# Side-chain replacements in a minibinder against a DUF2513 protein

The target was a DUF2513 domain-containing protein from *Celeribacter halophilus*.

Target sequence: MKRDPQIVRKILLEMETSEVNHFEEKLAIRGVLSKADTEQGKQNRTRAEHIRWMMDEGLIGMVPGSDVHVRVTAKGCDFLDAVRNDKIWKRTLDKLKVVGGEASLDVIKSIASKILLSVIESGLNQ

Starting binder sequence: SRERREREKEYILELADDVRDLVREAMASARDEETKEVLQEALDFLDDIEKEAKREGGVTEEFFEEASRRLRLLREEVRYMLARMRRAQ

The predicted pose of the binder on its target:
Amino acid sequence: MKRDPQIVRKILLEMETSEVNHFEEKLAIRGVLSKADTEQGKQNRTRAEHIRWMMDEGLIGMVPGSDVHVRVTAKGCDFLDAVRNDKIWKRTLDKLKVVGGEASLDVIKSIASKILLSVIESGLNQ
Amino acid sequence: SRERREREKEYILELADDVRDLVREAMASARDEETKEVLQEALDFLDDIEKEAKREGGVTEEFFEEASRRLRLLREEVRYMLARMRRAQ
């Protein structure tokens, strides 16, 4: 799977503003079944792979008592809070380039959280 | 090379058979039409993979890599679906 944290952030932002009424598992299967020779098929596969990754990491999960609905978990909300701001996110990505580009979602969150804290502290010392 | 291609063909066909068994199990447990429809699409995909693997010259390097990846991903997604269905019973 090609892991892209920008897609993770995009999916979390989309889920924050909408109610998901079905289990993304069916979309994951359709993503795998999609042929790689169409742009829609590539997008379906990429989204499905990232949804599964996010579920494995605990950022999204099943709604309690539901067989079909998913939601952003508390861990997913915490991640989004660290990366929501575009300026913080850009600086987070810049730091990831320095360390070789790939990092776990936990590391990415930690970097973003430290940058956010630094911005707050700098703003207090104008 | 011919021996490698024959081993690759055997791998694809065996993996496809394993995944088909999982899909059929999930189909038997499915209760909603959308889930049944998706699982039928998976069966059709498996049929297409098997037909291409059996076709003369069908197991190219590109086919083997792509089919293997898709089959393994499908297997894992169907396993997840089955585990959830069993918990809901």
């Amino acid at each position: 799977m090609k892991r892209d944290p920008q897609i993770v952030r995009k999916i979390l932002l989309e889920m924050e503003t909408s109610e998901v009424n079905h289990f993304e598992e069916k979309l994951a299967i359709r993503g795998v079944l999609s042929k790689a020779d169409t742009e829609q098929g590539k997008q379906n596969r990429t989204r499905a792979e990232h949804i599964r990754w996010m579920m494995d990491e605990g950022l999204i999960g099943m709604v309690p008592g539901s067989d079909v609905h998913v939601r952003v978990t508390a861990k997913g909300c915490d991640f989004l809070d660290a990366v929501r701001n575009d300026k913080i996110w850009k600086r987070t990505l810049d730091k990831l380039k320095v360390v070789g580009g790939e990092a776990s979602l936990d590391v990415i969150k930690s970097i973003a959280s430290k940058i956010l804290l630094s911005v707050i502290e700098s703003g207090l010392n104008q | 090379s011919r021996e490698r291609r024959e081993r690759e063909k055997e791998y694809i066909l065996e993996l496809a058979d394993d995944v088909r068994d999982l899909v059929r199990e999930a189909m038997a447990s499915a209760r909603d039409e959308e889930t049944k429809e998706v699982l039928q699409e998976a069966l059709d995909f498996l049929d297409d993979i098997e037909k291409e693997a059996k076709r003369e010259g069908g197991v190219t390097e590109e086919f083997f890599e792509e089919a293997s990846r898709r089959l393994r991903l499908l297997r894992e997604e169907v396993r997840y679906m089955l585990a959830r269905m069993r918990r809901a019973q």

All structures and effects described here were computed, and none was confirmed by experiment.

## 1. F45M and L74Y

The replacements F45M and L74Y were together predicted to diminish binding relative to the starting design, which served as the first reference. Binder F45, in helix 2, and L74, in helix 3, had both rested against target L33. The variant could not be placed reliably, so its contacts were unknown. A flexible methionine and a larger, more polar tyrosine may have fitted this leucine less well, and neither replacement was kept.

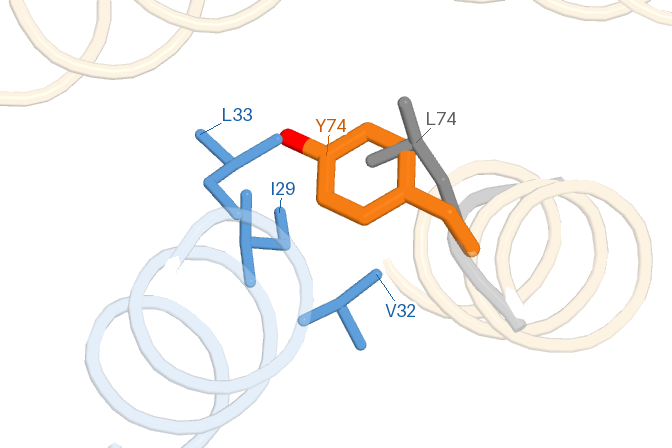
L74Y laid onto the earlier pose near target I29, V32 and L33, with the old side chain gray, the new one orange and target residues blue. These views use one predicted model apiece and draw its polar contacts as dashes; the text goes by what most predictions agree on, which may be fewer bonds.

## 2. K9R

With K9R, predicted binding stayed about the same. Binder K9, in helix 1, had no consistent contact with the target, and arginine preserved its positive charge. Little change was plausible for so mild a replacement, although the variant's position on the target was uncertain. The starting design remained the reference.

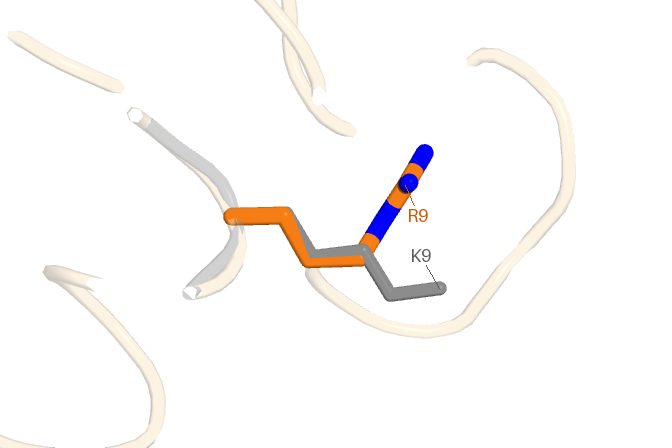
K9R laid onto the earlier pose, with no target residue near enough to be drawn.

## 3. L73V

L73V left the modelled interface essentially unchanged. Leucine at this position in binder helix 3 had touched target V32, and the shorter valine still did. The contact apparently did not require leucine's full length. L73 was retained.

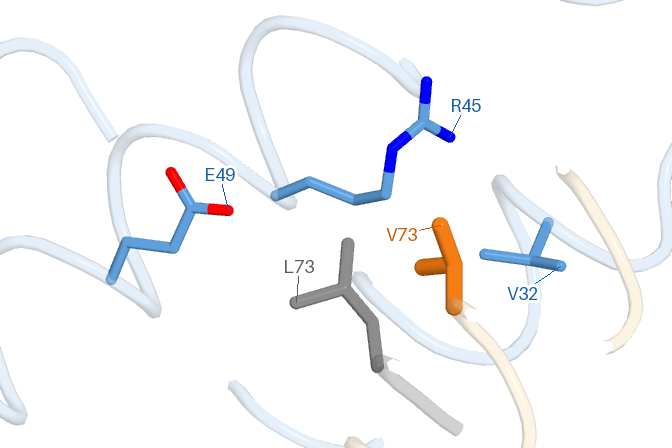
L73V with target V32, R45 and E49.

## 4. E34D and E77N

The modelled interface deteriorated when E34D was combined with E77N. Binder E34, in helix 2, had lain against target K26 and formed a salt bridge with target R30. Binder E77, in helix 3, had touched target I29 and paired with target R52. Aspartate shortened the first side chain, while asparagine shortened the second and removed its charge. Either could have disturbed an ion pair, but no dependable pose emerged to show this. Both were dropped.

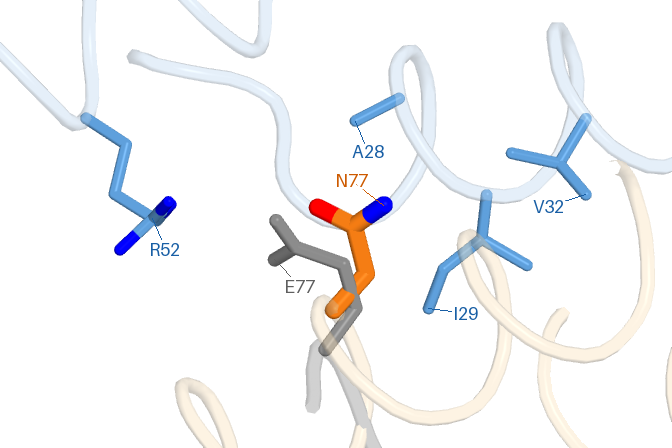
E77N with target A28, I29, V32 and R52.

## 5. E34D and V59G

Paired with V59G, E34D was predicted to boost binding. The shorter binder D34 stayed against target K26 and now formed its salt bridge with that lysine instead of target R30. Binder position 59, in a loop, had no lasting target contact as either valine or glycine.

The new ion pair may have helped, or glycine may have eased the loop's geometry, but the effects could not be separated. Aspartate at 34 was at least tolerated, which cast suspicion on E77N in design 4. This design became the reference, carrying both replacements forward.

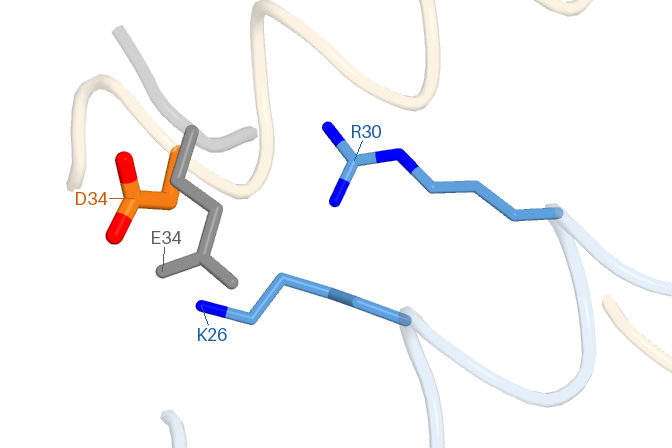
E34D with target K26 and R30.

## 6. A42L and F45Y

A42L together with F45Y made the modelled interface deteriorate. Both positions in binder helix 2 had contacted target L33, and the variant had no trustworthy placement. Leucine added bulk and tyrosine added a hydroxyl, so crowding or misplaced polarity beside the target leucine was a possible cause. As in design 1, F45 had not been changed alone. Design 5 remained the reference.

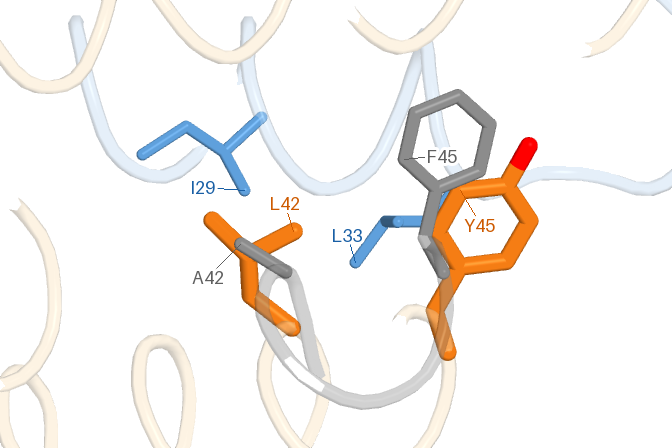
A42L and F45Y with target I29 and L33.

## 7. D48E

D48E was predicted to diminish binding. Binder D48, in helix 2, had made no regular contact with the target, and glutamate merely extended the same charge by a methylene group. With the variant's pose unresolved, the contacts offered no explanation. D48 stayed.

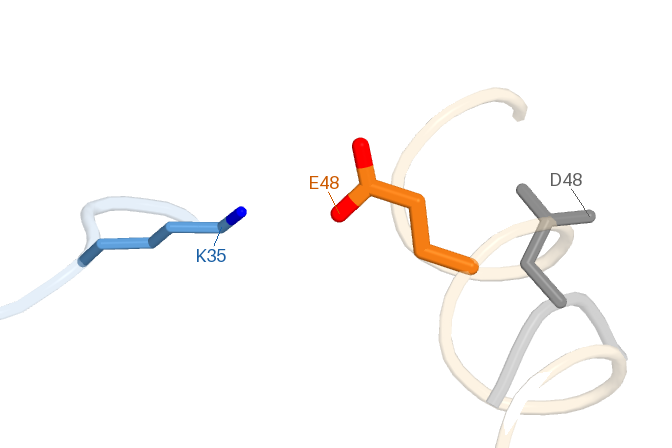
D48E with target K35.

## 8. R24Q and E77A

Combining R24Q with E77A diminished predicted binding. Binder R24, in helix 1, had no persistent target contact, whereas binder E77 had lain against target A28 and I29 and paired with target R52. Alanine could not form that salt bridge, and glutamine removed a charge elsewhere on the binder. The variant could not be positioned with confidence, and it was unclear which replacement mattered. The reference was unchanged.

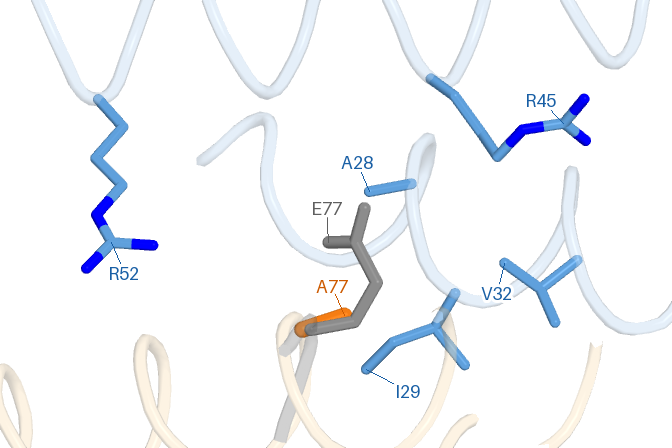
E77A with target A28, I29, V32, R45 and R52.

## 9. M81K

The modelled interface deteriorated with M81K. Binder M81, in helix 3, had rested against target E25. A lysine might have been expected to pair with that glutamate, but no reliable pose supported such a pairing. Methionine's uncharged side chain may have suited the site better, since charged groups are costly to withdraw from water. M81 was kept.

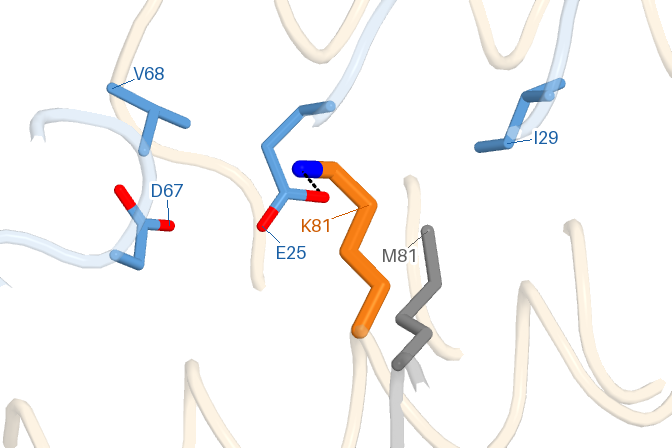
M81K with target E25, I29, D67 and V68.

## 10. R70I and E77A

R70I with E77A was predicted to boost binding greatly. Binder R70, in helix 3, had touched target K35 and hydrogen-bonded to the backbone of target V32, L33 and S34. Isoleucine gave up those bonds and settled against target K35 and A36. Binder A77 kept the contacts with target A28 and I29 but lost the salt bridge to target R52.

The binder also shifted. Its D34 left target K26 and hydrogen-bonded to target S18, its E37 gained a salt bridge with target K10, and its A42 moved off target L33. An unfavorable approach between binder D32 and target D67 disappeared.

Exchanging long, charged side chains for compact nonpolar ones probably allowed helix 3 to sit differently. E77A had also appeared in the poorer design 8, which pointed toward R70I or the combination, although neither replacement was isolated. Both entered the new reference.

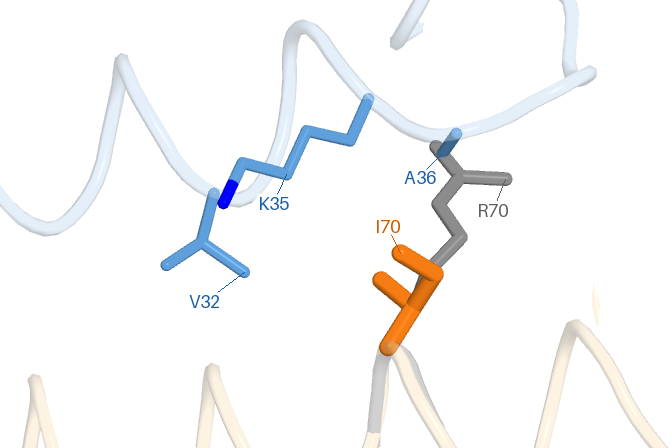
R70I with target V32, K35 and A36, the old binder laid onto the new pose.

## 11. A67H

A67H improved the modelled interface. Alanine at this position in binder helix 3 had made no steady contact. Histidine reached a target loop, lying against A36 and D37 and hydrogen-bonding to the backbone of D37. Its larger, polar ring plausibly suited a loop with an accessible backbone.

Elsewhere, binder E37 gained a salt bridge with target R30, and binder A77 lost touch with target A28. Binder D34 moved from target S18 to the similarly charged target E14, so the overall gain came despite a potentially repulsive contact. This design became the reference.

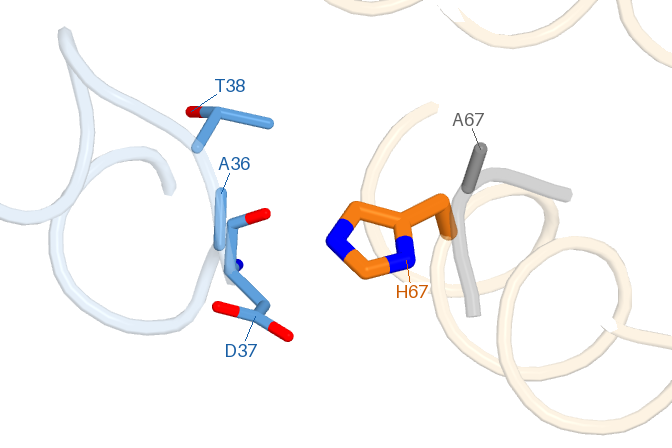
A67H with target A36, D37 and T38.

## 12. I49V and L73E

Predicted binding hardly moved with I49V and L73E. Binder position 49, in helix 2, only grazed target T38 before and after. Binder L73 had lain against target V32 and K35, and glutamate kept the V32 contact while forming a salt bridge with K35. That ion pair may only have offset the loss of a nonpolar side chain. Neither replacement was adopted.

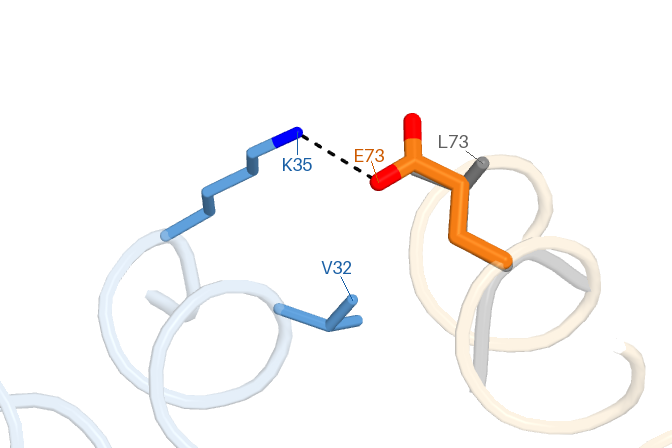
L73E with target V32 and K35.

## 13. R69D and L73E

When L73E was accompanied by R69D, the modelled interface deteriorated. Binder E73 again touched target V32 and paired with target K35, while binder position 69 had no stable target contact in either form. Binder M81 gained contact with target K26, and binder R84 no longer rested against target H22. Acidic residues a turn apart in helix 3 may have repelled each other, though the contacts did not establish a cause. Design 11 remained the reference.

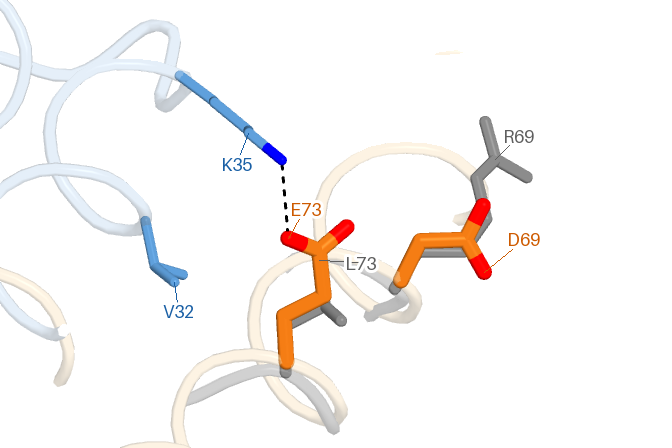
L73E and R69D with target V32 and K35.

## 14. I70D

I70D was predicted to diminish binding sharply. Binder I70 had lain against target K35 and A36. Aspartate formed a salt bridge with K35 and touched target V32, but lost A36, and the pose shifted. Binder E37 lost its salt bridges with target K10 and R30. Binder D34 left target E14 to pair with target K26 and R30, and binder T35 hydrogen-bonded to target K26.

These new polar contacts did not compensate. This single replacement suggested that nonpolar packing at position 70 held the favored pose, so I70 stayed.

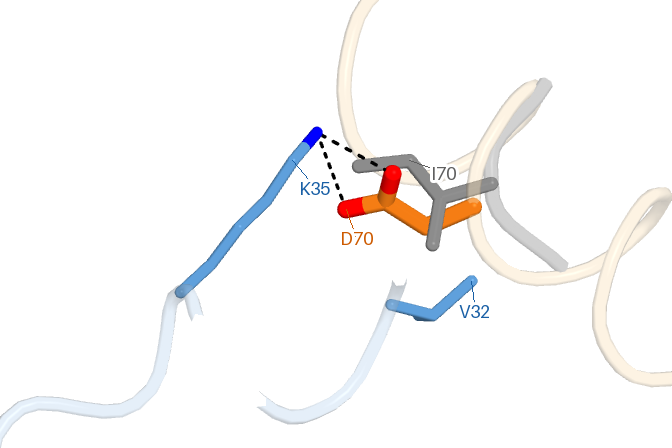
I70D with target V32 and K35, the old binder laid onto the new pose.

## 15. A77L

A77L made little difference to the modelled interface. Binder A77 had touched target I29, and leucine extended to target A28 and V32 as well. Meanwhile, binder L73 lost its contact with target K35. The site seemed to accommodate a larger nonpolar residue without rewarding it, and alanine was retained.

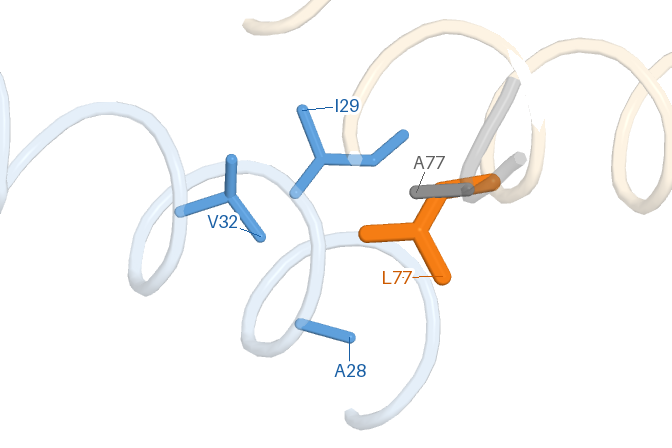
A77L with target A28, I29 and V32.

## 16. L22V and L73E

L22V and L73E together diminished predicted binding. Binder position 22, in helix 1, had no consistent target contact before or after, and binder E73 once more touched target V32 and paired with target K35. Binder D34, V78 and M81 gained contacts with target S18, I29 and K26, respectively. However, binder E37 lost its salt bridge with target R30, and binder R84 no longer lay against target H22. The smaller valine may have altered the binder's own packing, but its effect was not isolated. Neither replacement was kept.

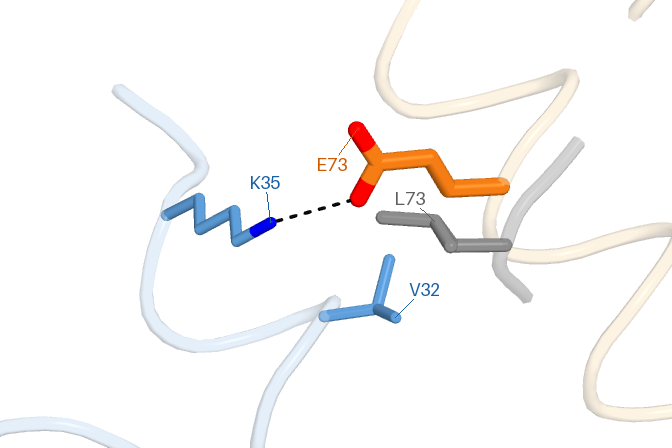
L73E with target V32 and K35.

## The best design and what the predictions favored

Design 11 was the best overall, carrying E34D, V59G, A67H, R70I and E77A. Its modelled interface was confidently placed and greatly improved over the start.

Final binder sequence: SRERREREKEYILELADDVRDLVREAMASARDEDTKEVLQEALDFLDDIEKEAKREGGGTEEFFEEHSRILRLLREAVRYMLARMRRAQ

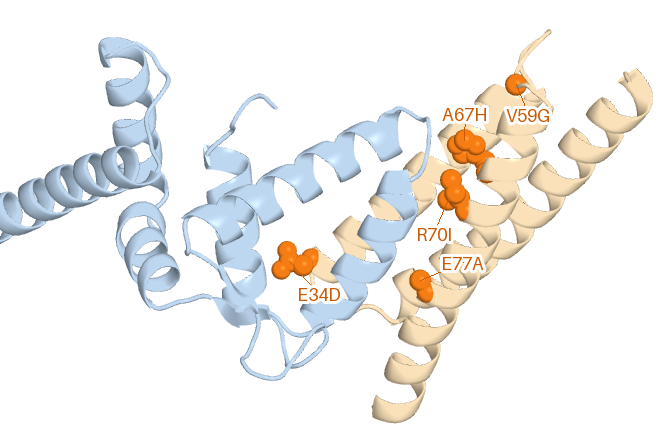
The whole final complex, with the target pale blue, the binder pale orange and side chains that differ from the start shown as orange spheres.

The predictions favored a largely nonpolar center on binder helices 2 and 3. Binder V38, A77 and M81 met target I29, while binder F45 and L74 met target L33, and binder L73 met target V32. Position 73 had tolerated valine in the starting design, and position 77 later accepted leucine as well as alanine. The clearest preferences lay beside target K35, A36 and D37: a nonpolar isoleucine at binder position 70, and a histidine able to reach the loop backbone at binder position 67.

Polar contacts surrounded this center. Binder E37 paired with target K10 and R30, binder E41 with target R30, and binder R84 with target E25, against which binder Y80 also lay. Binder D48 hydrogen-bonded to the backbone of target Q40. Apart from D48, these supporting positions went untested.

The predictions argued most strongly against aspartate at binder position 70 and, in the earlier pose, against lysine at 81 and glutamate at 48. Paired changes around target L33 also fared poorly. Adding a salt bridge to target K35 never accompanied an improvement, so the predictions favored preserving nonpolar packing there over matching the lysine's charge.